Q: What is the target, and where is its site?

A: It is an antibiotic biosynthesis monooxygenase from Burkholderiales, possibly just one domain of it. The site is mostly helical, with some loop and strand. Every structure and binding change described here is a computational prediction, not an observation.

Q: Here is the target sequence: MQYTVALQDFPEIPADVRQQAERRYGKTLEKALGGADEVGIAYRAWTNAEDSSEDELSADDRTQALRWQKAAMKAQTEGFNGLGEAPEAYFEIKLVR

And here is the starting binder, a nanobody of 124 residues: EVQLVESGGGLVQPGGSLRLSCAASGFTLNVFSWIGWVRRAPGKGEELVARVGIGLGGTSYADSVKGRFTISADISKNTAYLQMNSLRVEDTAVYYCAKFRNKEPDIERGVEYWGQGTLVTVSS

Numbering sequentially along each chain, how do they meet?

A: In the binder's CDR1, Phe32 rests against target Trp46, Ala49, Glu54, Arg62, Ala65 and Leu66, with binder Asn30 and Val31 alongside. Leu56 in CDR2 also reaches target Trp46, while Asn102 and Lys103 in CDR3 meet the target stretch from Glu50 to Ser52.

Q: What does the first step, p.Gly53Gln/p.Lys103Arg, do to the binder?

A: Gly53 in CDR2 has no steady contact, and Lys103 touches target Glu50, their backbones hydrogen-bonded. The modelled interface improves, so this becomes the baseline, the design that further mutations build on and are compared with. Gln53 meets target Trp46, and Arg103 adds a salt bridge to target Asp51. Binder Gly55 and Leu56 gain backbone hydrogen bonds to target Gln69 and Gln76, respectively. Either mutation could be responsible.

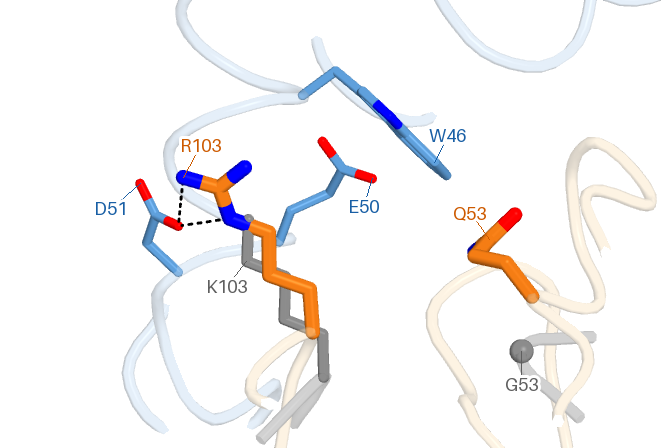
Binder p.Gly53Gln/p.Lys103Arg, with old side chains gray, new ones orange, and target Trp46, Glu50 and Asp51 blue. Dashes in these pictures mark polar contacts in a single prediction; some don't hold up in repeat predictions, and the text doesn't count them.

Q: What about p.Asn102Gly?

A: Asn102 lies against target Asp51 and hydrogen-bonds to its backbone. The variant ranks far lower, with no reliable bound arrangement. This baseline may depend on that bond to hold CDR3 in place.

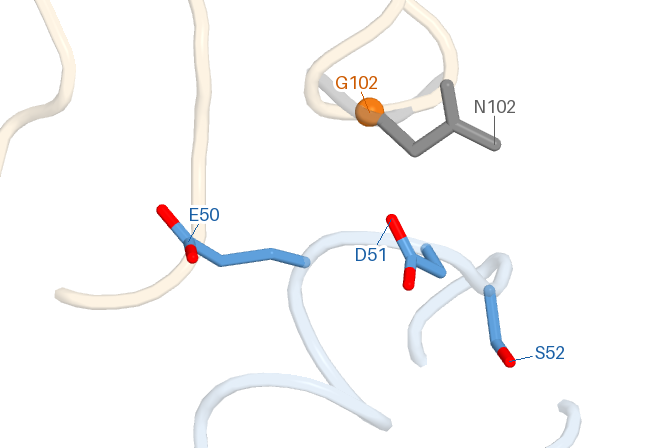
Binder p.Asn102Gly, overlaid on the earlier pose, near target Glu50, Asp51 and Ser52.

Q: How does p.Gly55Gln/p.Arg101Ser fare?

A: Gly55 has its backbone bond to target Gln69, while Arg101 in CDR3 only grazes target Ser52 and Ser53. The variant is predicted to bind much worse and cannot be placed confidently. The effects of the two mutations cannot be separated.

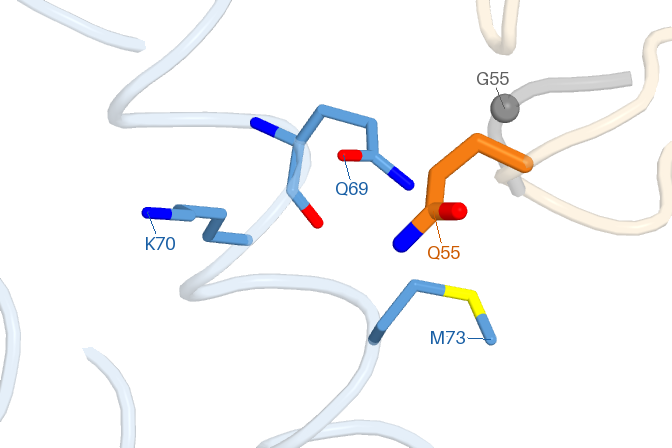
Binder p.Gly55Gln on the earlier pose, beside target Gln69, Lys70 and Met73.

Q: And p.Asn30Lys/p.Gln53Leu?

A: Asn30 hydrogen-bonds to target Glu54, and Gln53 leans on target Trp46. The modelled interface deteriorates sharply, leaving the pose uncertain. Both mutations remove an amide, and either loss might matter.

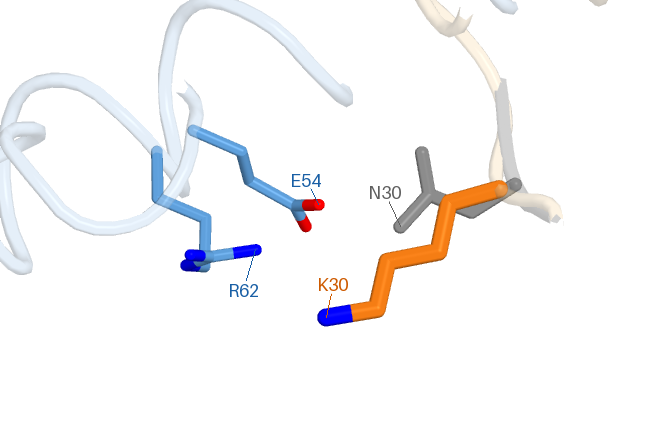
Binder p.Asn30Lys on the earlier pose, with target Glu54 and Arg62.

Q: What happens with p.Val31Ala/p.Gly55Tyr?

A: Both original residues contact target Gln69. The pair is expected to hurt greatly, and no dependable complex emerges. Alanine may offer too little surface, or tyrosine may crowd a spot suited to glycine.

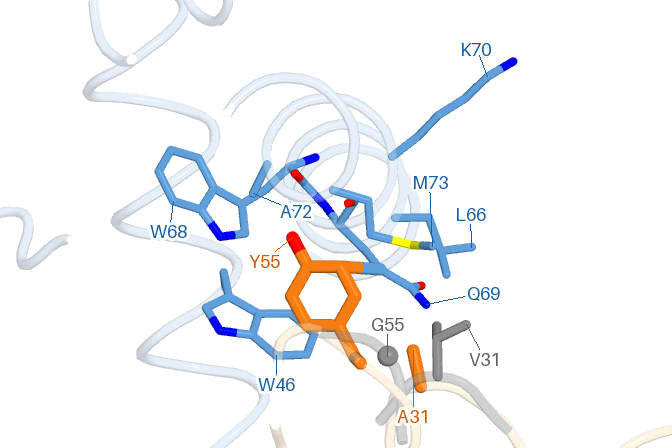
Binder p.Val31Ala/p.Gly55Tyr among target Trp46, Leu66, Gln69 and Met73.

Q: What does p.Arg101Glu do?

A: Arg101 makes only glancing contact with target Ser52 and Ser53. The variant ranks far lower and has no trustworthy pose. Those contacts do not explain this, though a negative charge may be unwelcome near target Glu50, Asp51 and Glu54.

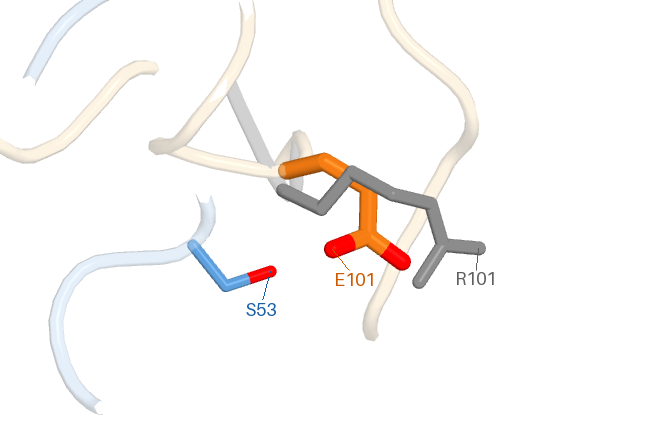
Binder p.Arg101Glu on the earlier pose, next to target Ser53.

Q: How about p.Leu56Phe/p.Asn102Ser?

A: Leu56 nestles among target Trp46, Gln69, Ala72 and Met73, and Asn102 bonds to the backbone of target Asp51. The modelled interaction gets much weaker, with no clear placement. A rigid ring may not fit the leucine's space, or serine may be too short to keep the bond.

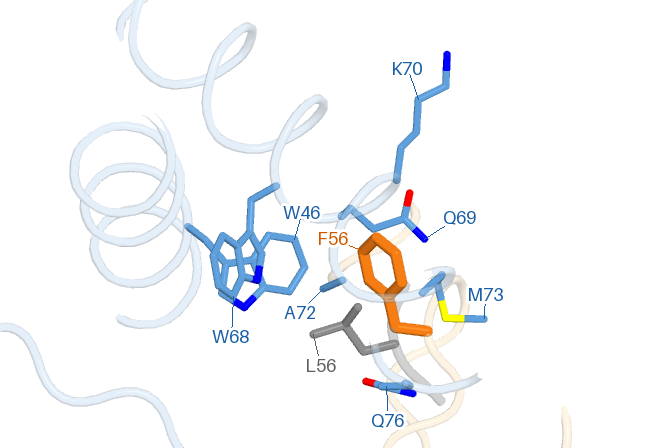
Binder p.Leu56Phe on the earlier pose, amid target Trp46, Gln69, Ala72 and Met73.

Q: And p.Gly55Glu/p.Leu56Asn?

A: These neighbours make backbone bonds to target Gln69 and Gln76, and the leucine supplies nonpolar packing. Predicted binding is far worse, and the geometry is unresolved. A polar amide probably replaces leucine poorly, but losing glycine could also be responsible.

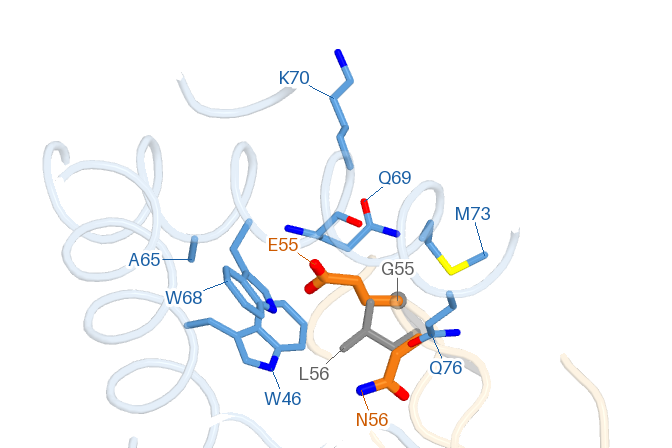
Binder p.Gly55Glu/p.Leu56Asn on the earlier pose, facing target Trp46, Gln69, Met73 and Gln76.

Q: What comes of p.Arg101Ser/p.Arg103His?

A: Arg101 brushes target Ser52 and Ser53, while Arg103 engages target Glu50 and Asp51. This step ranks far lower, without a credible pose. Removing two positive charges beside an acidic stretch is a plausible cause.

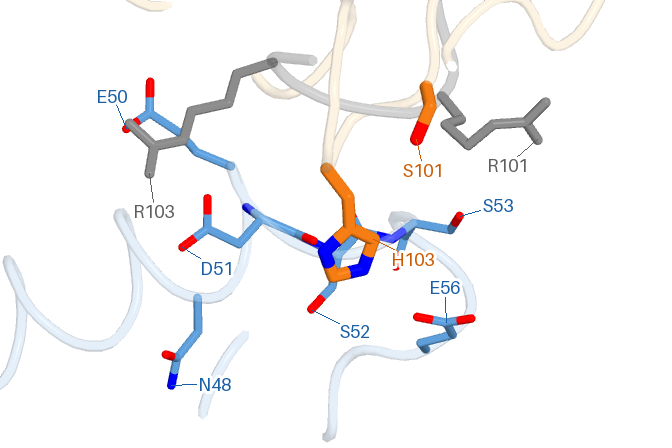
Binder p.Arg101Ser/p.Arg103His on the earlier pose, along target Glu50, Asp51, Ser52 and Ser53.

Q: What about p.Gly55Ala/p.Asn102Ser?

A: Gly55 bonds to target Gln69, and Asn102 to target Asp51. The modelled interface deteriorates severely, and the binder's position is uncertain. Every replacement of Gly55 fares badly, suggesting a need for its small size or flexibility, but each comes with a second mutation.

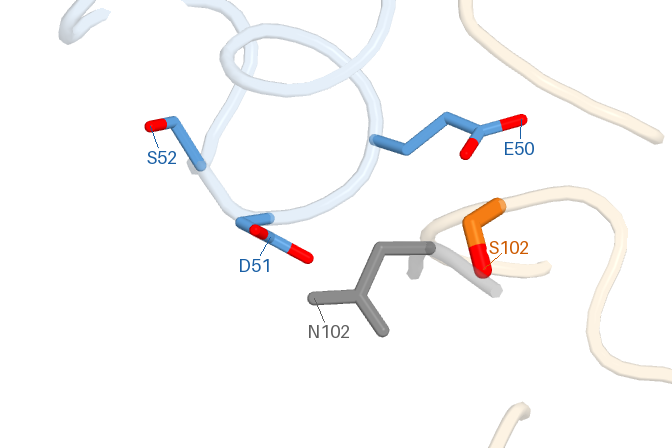
Binder p.Asn102Ser beside target Glu50, Asp51 and Ser52.

Q: How does p.Val31Glu/p.Arg103Asn compare?

A: Val31 touches target Gln69, and Arg103 forms the salt bridge to target Asp51. Together the mutations are expected to hurt badly, with no convincing complex. Both make the binder more negative, which probably suits this acidic site poorly.

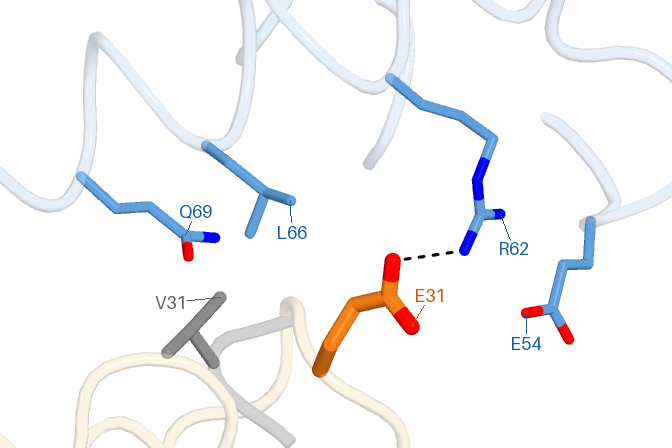
Binder p.Val31Glu with target Glu54, Arg62, Leu66 and Gln69.

Q: And p.Val31His alone?

A: Val31 sits against target Gln69. The variant is predicted to bind much worse and lacks a reliable pose. Here the position is isolated, and the likely preference is for a compact nonpolar side chain.

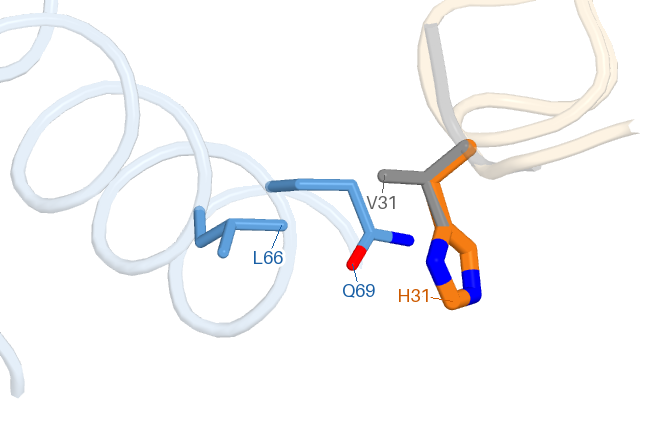
Binder p.Val31His on the earlier pose, near target Leu66 and Gln69.

Q: What does p.Gly58His do?

A: Gly58 in CDR2 has no lasting contact with the target. The modelled interaction gets stronger, and this becomes the baseline. His58 lies against target Tyr90, binder Trp34 and Gln53 gain hydrogen bonds to target Glu50, and binder Tyr61 meets target Glu88. In exchange, binder Leu56 leaves target Ala72, and binder Asn102 and Arg103 lose their bonds to the backbones of target Asp51 and Glu50. The added ring seems to provide a new foothold that shifts the whole fit.

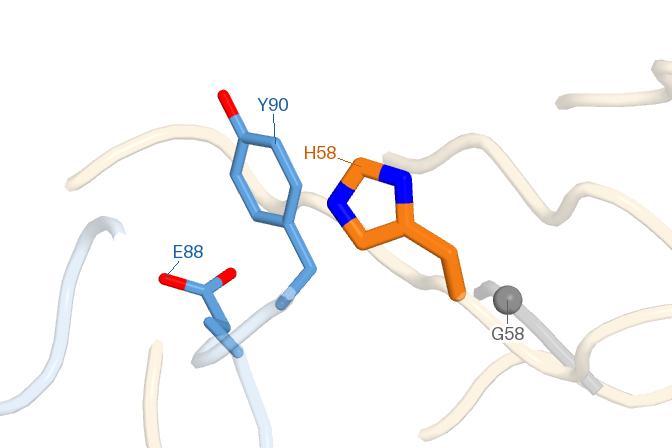
Binder p.Gly58His beside target Glu88 and Tyr90.

Q: What about p.His58Tyr/p.Asn102Gly?

A: His58 contacts target Tyr90, and Asn102 still touches target Asp51. The ranking is about level, so the baseline stays. Tyr58 packs against target Tyr90 and Gln76 and hydrogen-bonds to the latter. Gly102 makes little contact, while binder Arg103 gains contacts with target Thr47, Glu50 and Asp51. The mutations could both be neutral, or could offset each other.

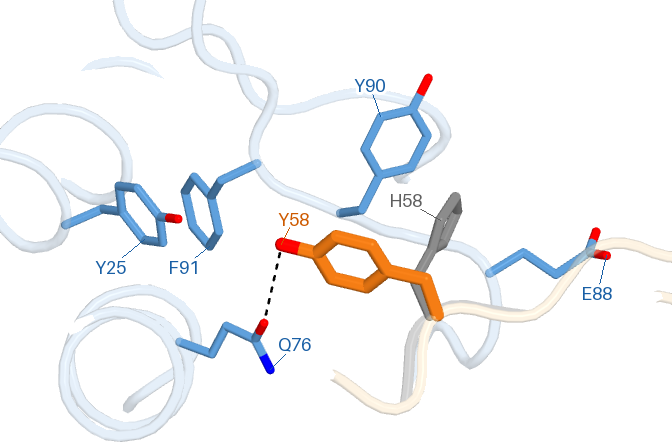
Binder p.His58Tyr among target Tyr25, Gln76, Glu88 and Tyr90.

Q: And p.His58Tyr by itself?

A: Again the histidine starts against target Tyr90. The variant ranks lower and is not kept. Tyrosine makes the same contacts as in the pair, including the extra hydrogen bond, so the contacts do not explain the decline.

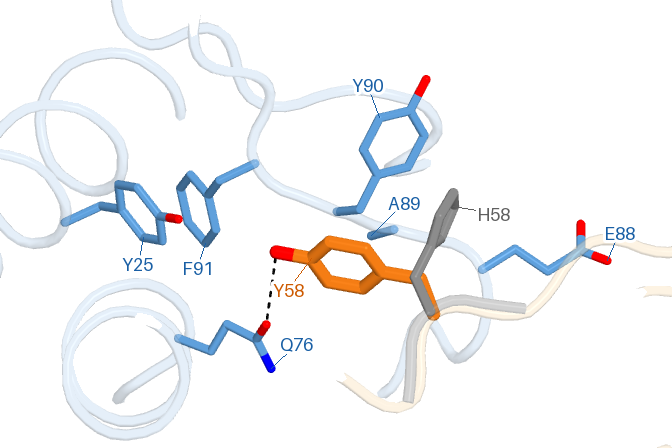
Binder p.His58Tyr with target Gln76, Glu88, Ala89 and Tyr90.

Q: How does p.Arg101Asn fare?

A: In this baseline, Arg101 has backbone hydrogen bonds with target Ser52. The modelled interaction gets far weaker, and no pose is dependable. Asparagine has the same backbone groups, so an effect on loop shape is possible.

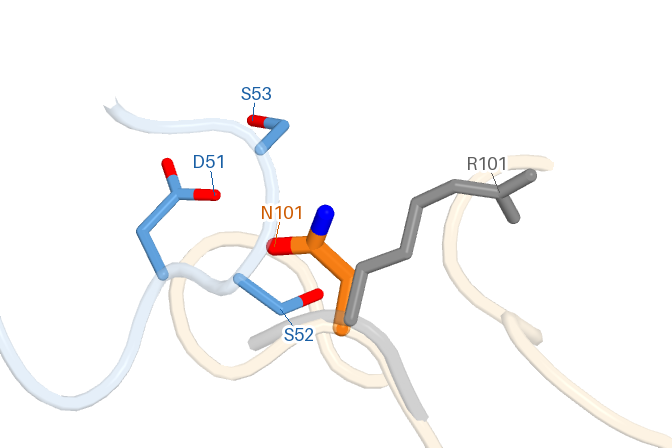
Binder p.Arg101Asn on the earlier pose, by target Asp51, Ser52 and Ser53.

Q: And p.Arg101Leu?

A: The arginine starts with those same bonds to target Ser52. Predicted binding is essentially unchanged, and the baseline keeps arginine. Leu101 only skims target Glu50 and Asp51, while binder Arg103 gains packing on target Thr47 and Glu50 and a salt bridge to target Asp51. Positive charge at 101 therefore seems dispensable here; how the residue supports the loop may matter more.

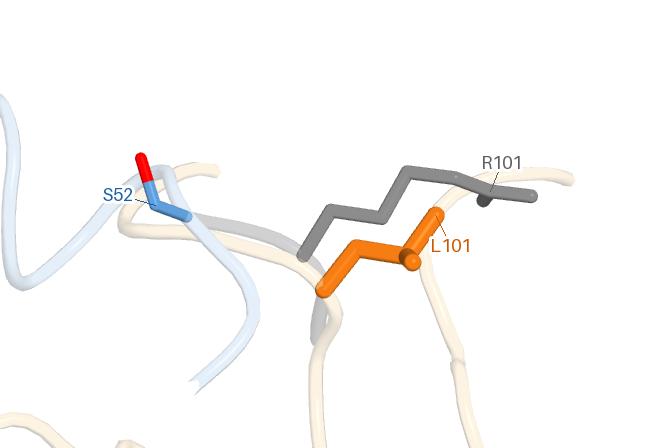
Binder p.Arg101Leu near target Ser52.

Q: What happens with p.Phe32Leu?

A: Phe32 is seated among target Trp46, Ala49, Ala65 and Leu66. The modelled interface deteriorates greatly. Leu32 reaches only target Trp46 and Glu54, and binder Trp34 and Gln53 lose their bonds to target Glu50, although CDR3 regains its earlier bonds to the target backbone. Leucine probably cannot fill this nonpolar patch as the ring does.

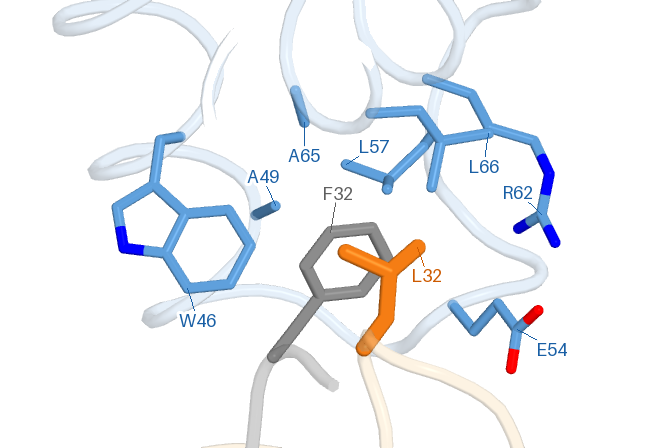
Binder p.Phe32Leu amid target Trp46, Ala49, Glu54, Ala65 and Leu66.

Q: What does p.Asn102Gly do on the current baseline?

A: Asn102 touches target Asp51, now without the hydrogen bond. The mutation is expected to help and is carried forward. Gly102 hardly meets the target, but binder Arg103 gains packing on target Thr47 and Glu50 and a backbone hydrogen bond to target Asp51. Binder Gln53 loses its bond to target Glu50. The same mutation ranks far lower before His58 is present; with the asparagine's bond already gone, glycine may cost little and let Arg103 settle closer.

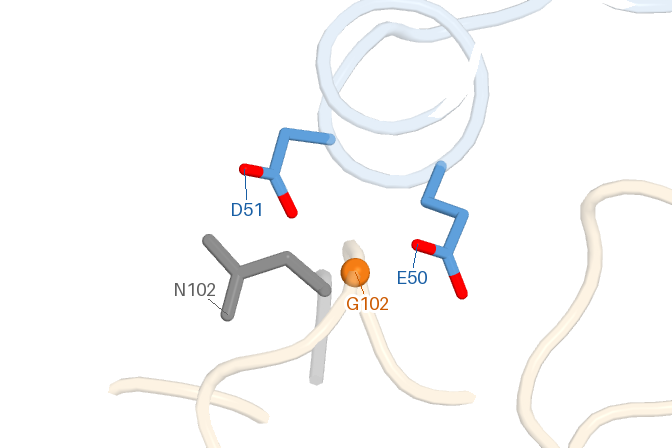
Binder p.Asn102Gly beside target Glu50 and Asp51.

Q: Which design ranks highest overall?

A: The one carrying p.Gly53Gln/p.Gly58His/p.Asn102Gly/p.Lys103Arg. It is predicted to bind far better than the start, with a confidently modelled interface. Its sequence is: EVQLVESGGGLVQPGGSLRLSCAASGFTLNVFSWIGWVRRAPGKGEELVARVQIGLGHTSYADSVKGRFTISADISKNTAYLQMNSLRVEDTAVYYCAKFRGREPDIERGVEYWGQGTLVTVSS

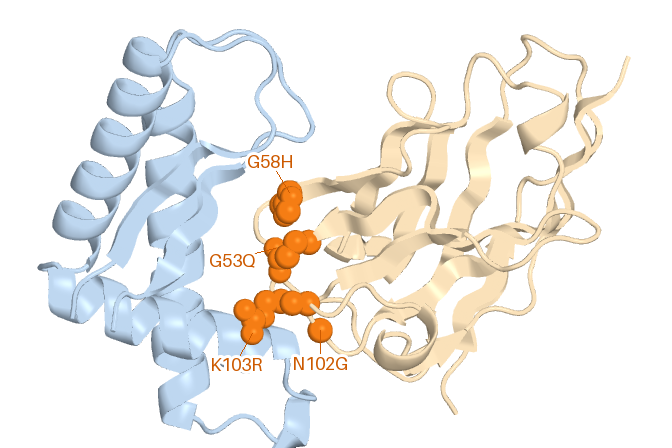
The final complex, with the target pale blue, the binder pale orange and side chains that differ from the start as orange spheres.

Q: So what does this target want from a binder?

A: On the helices around target Trp46 and Gln69, the predictions favor close packing: an aromatic ring at binder position 32, a compact valine at 31, and Gln53, Gly55 and Leu56 in CDR2, though evidence for those three comes only from paired mutations. Against target Tyr90, they prefer histidine at binder position 58 to glycine or tyrosine. Nearby, binder Thr59 bonds to the backbone of target Pro87, and the binder's framework residues Tyr61 and Lys66 hold target Glu88.

At the acidic stretch, they favor binder Trp34 hydrogen-bonding to target Glu50 and binder Arg103 pairing with target Asp51. Glycine at binder position 102 is favored only once position 58 carries a ring.

In the binder, they disfavor leucine at 32, histidine at 31, glutamate or asparagine at 101, and probably any side chain at 55 or added negative charge facing the site.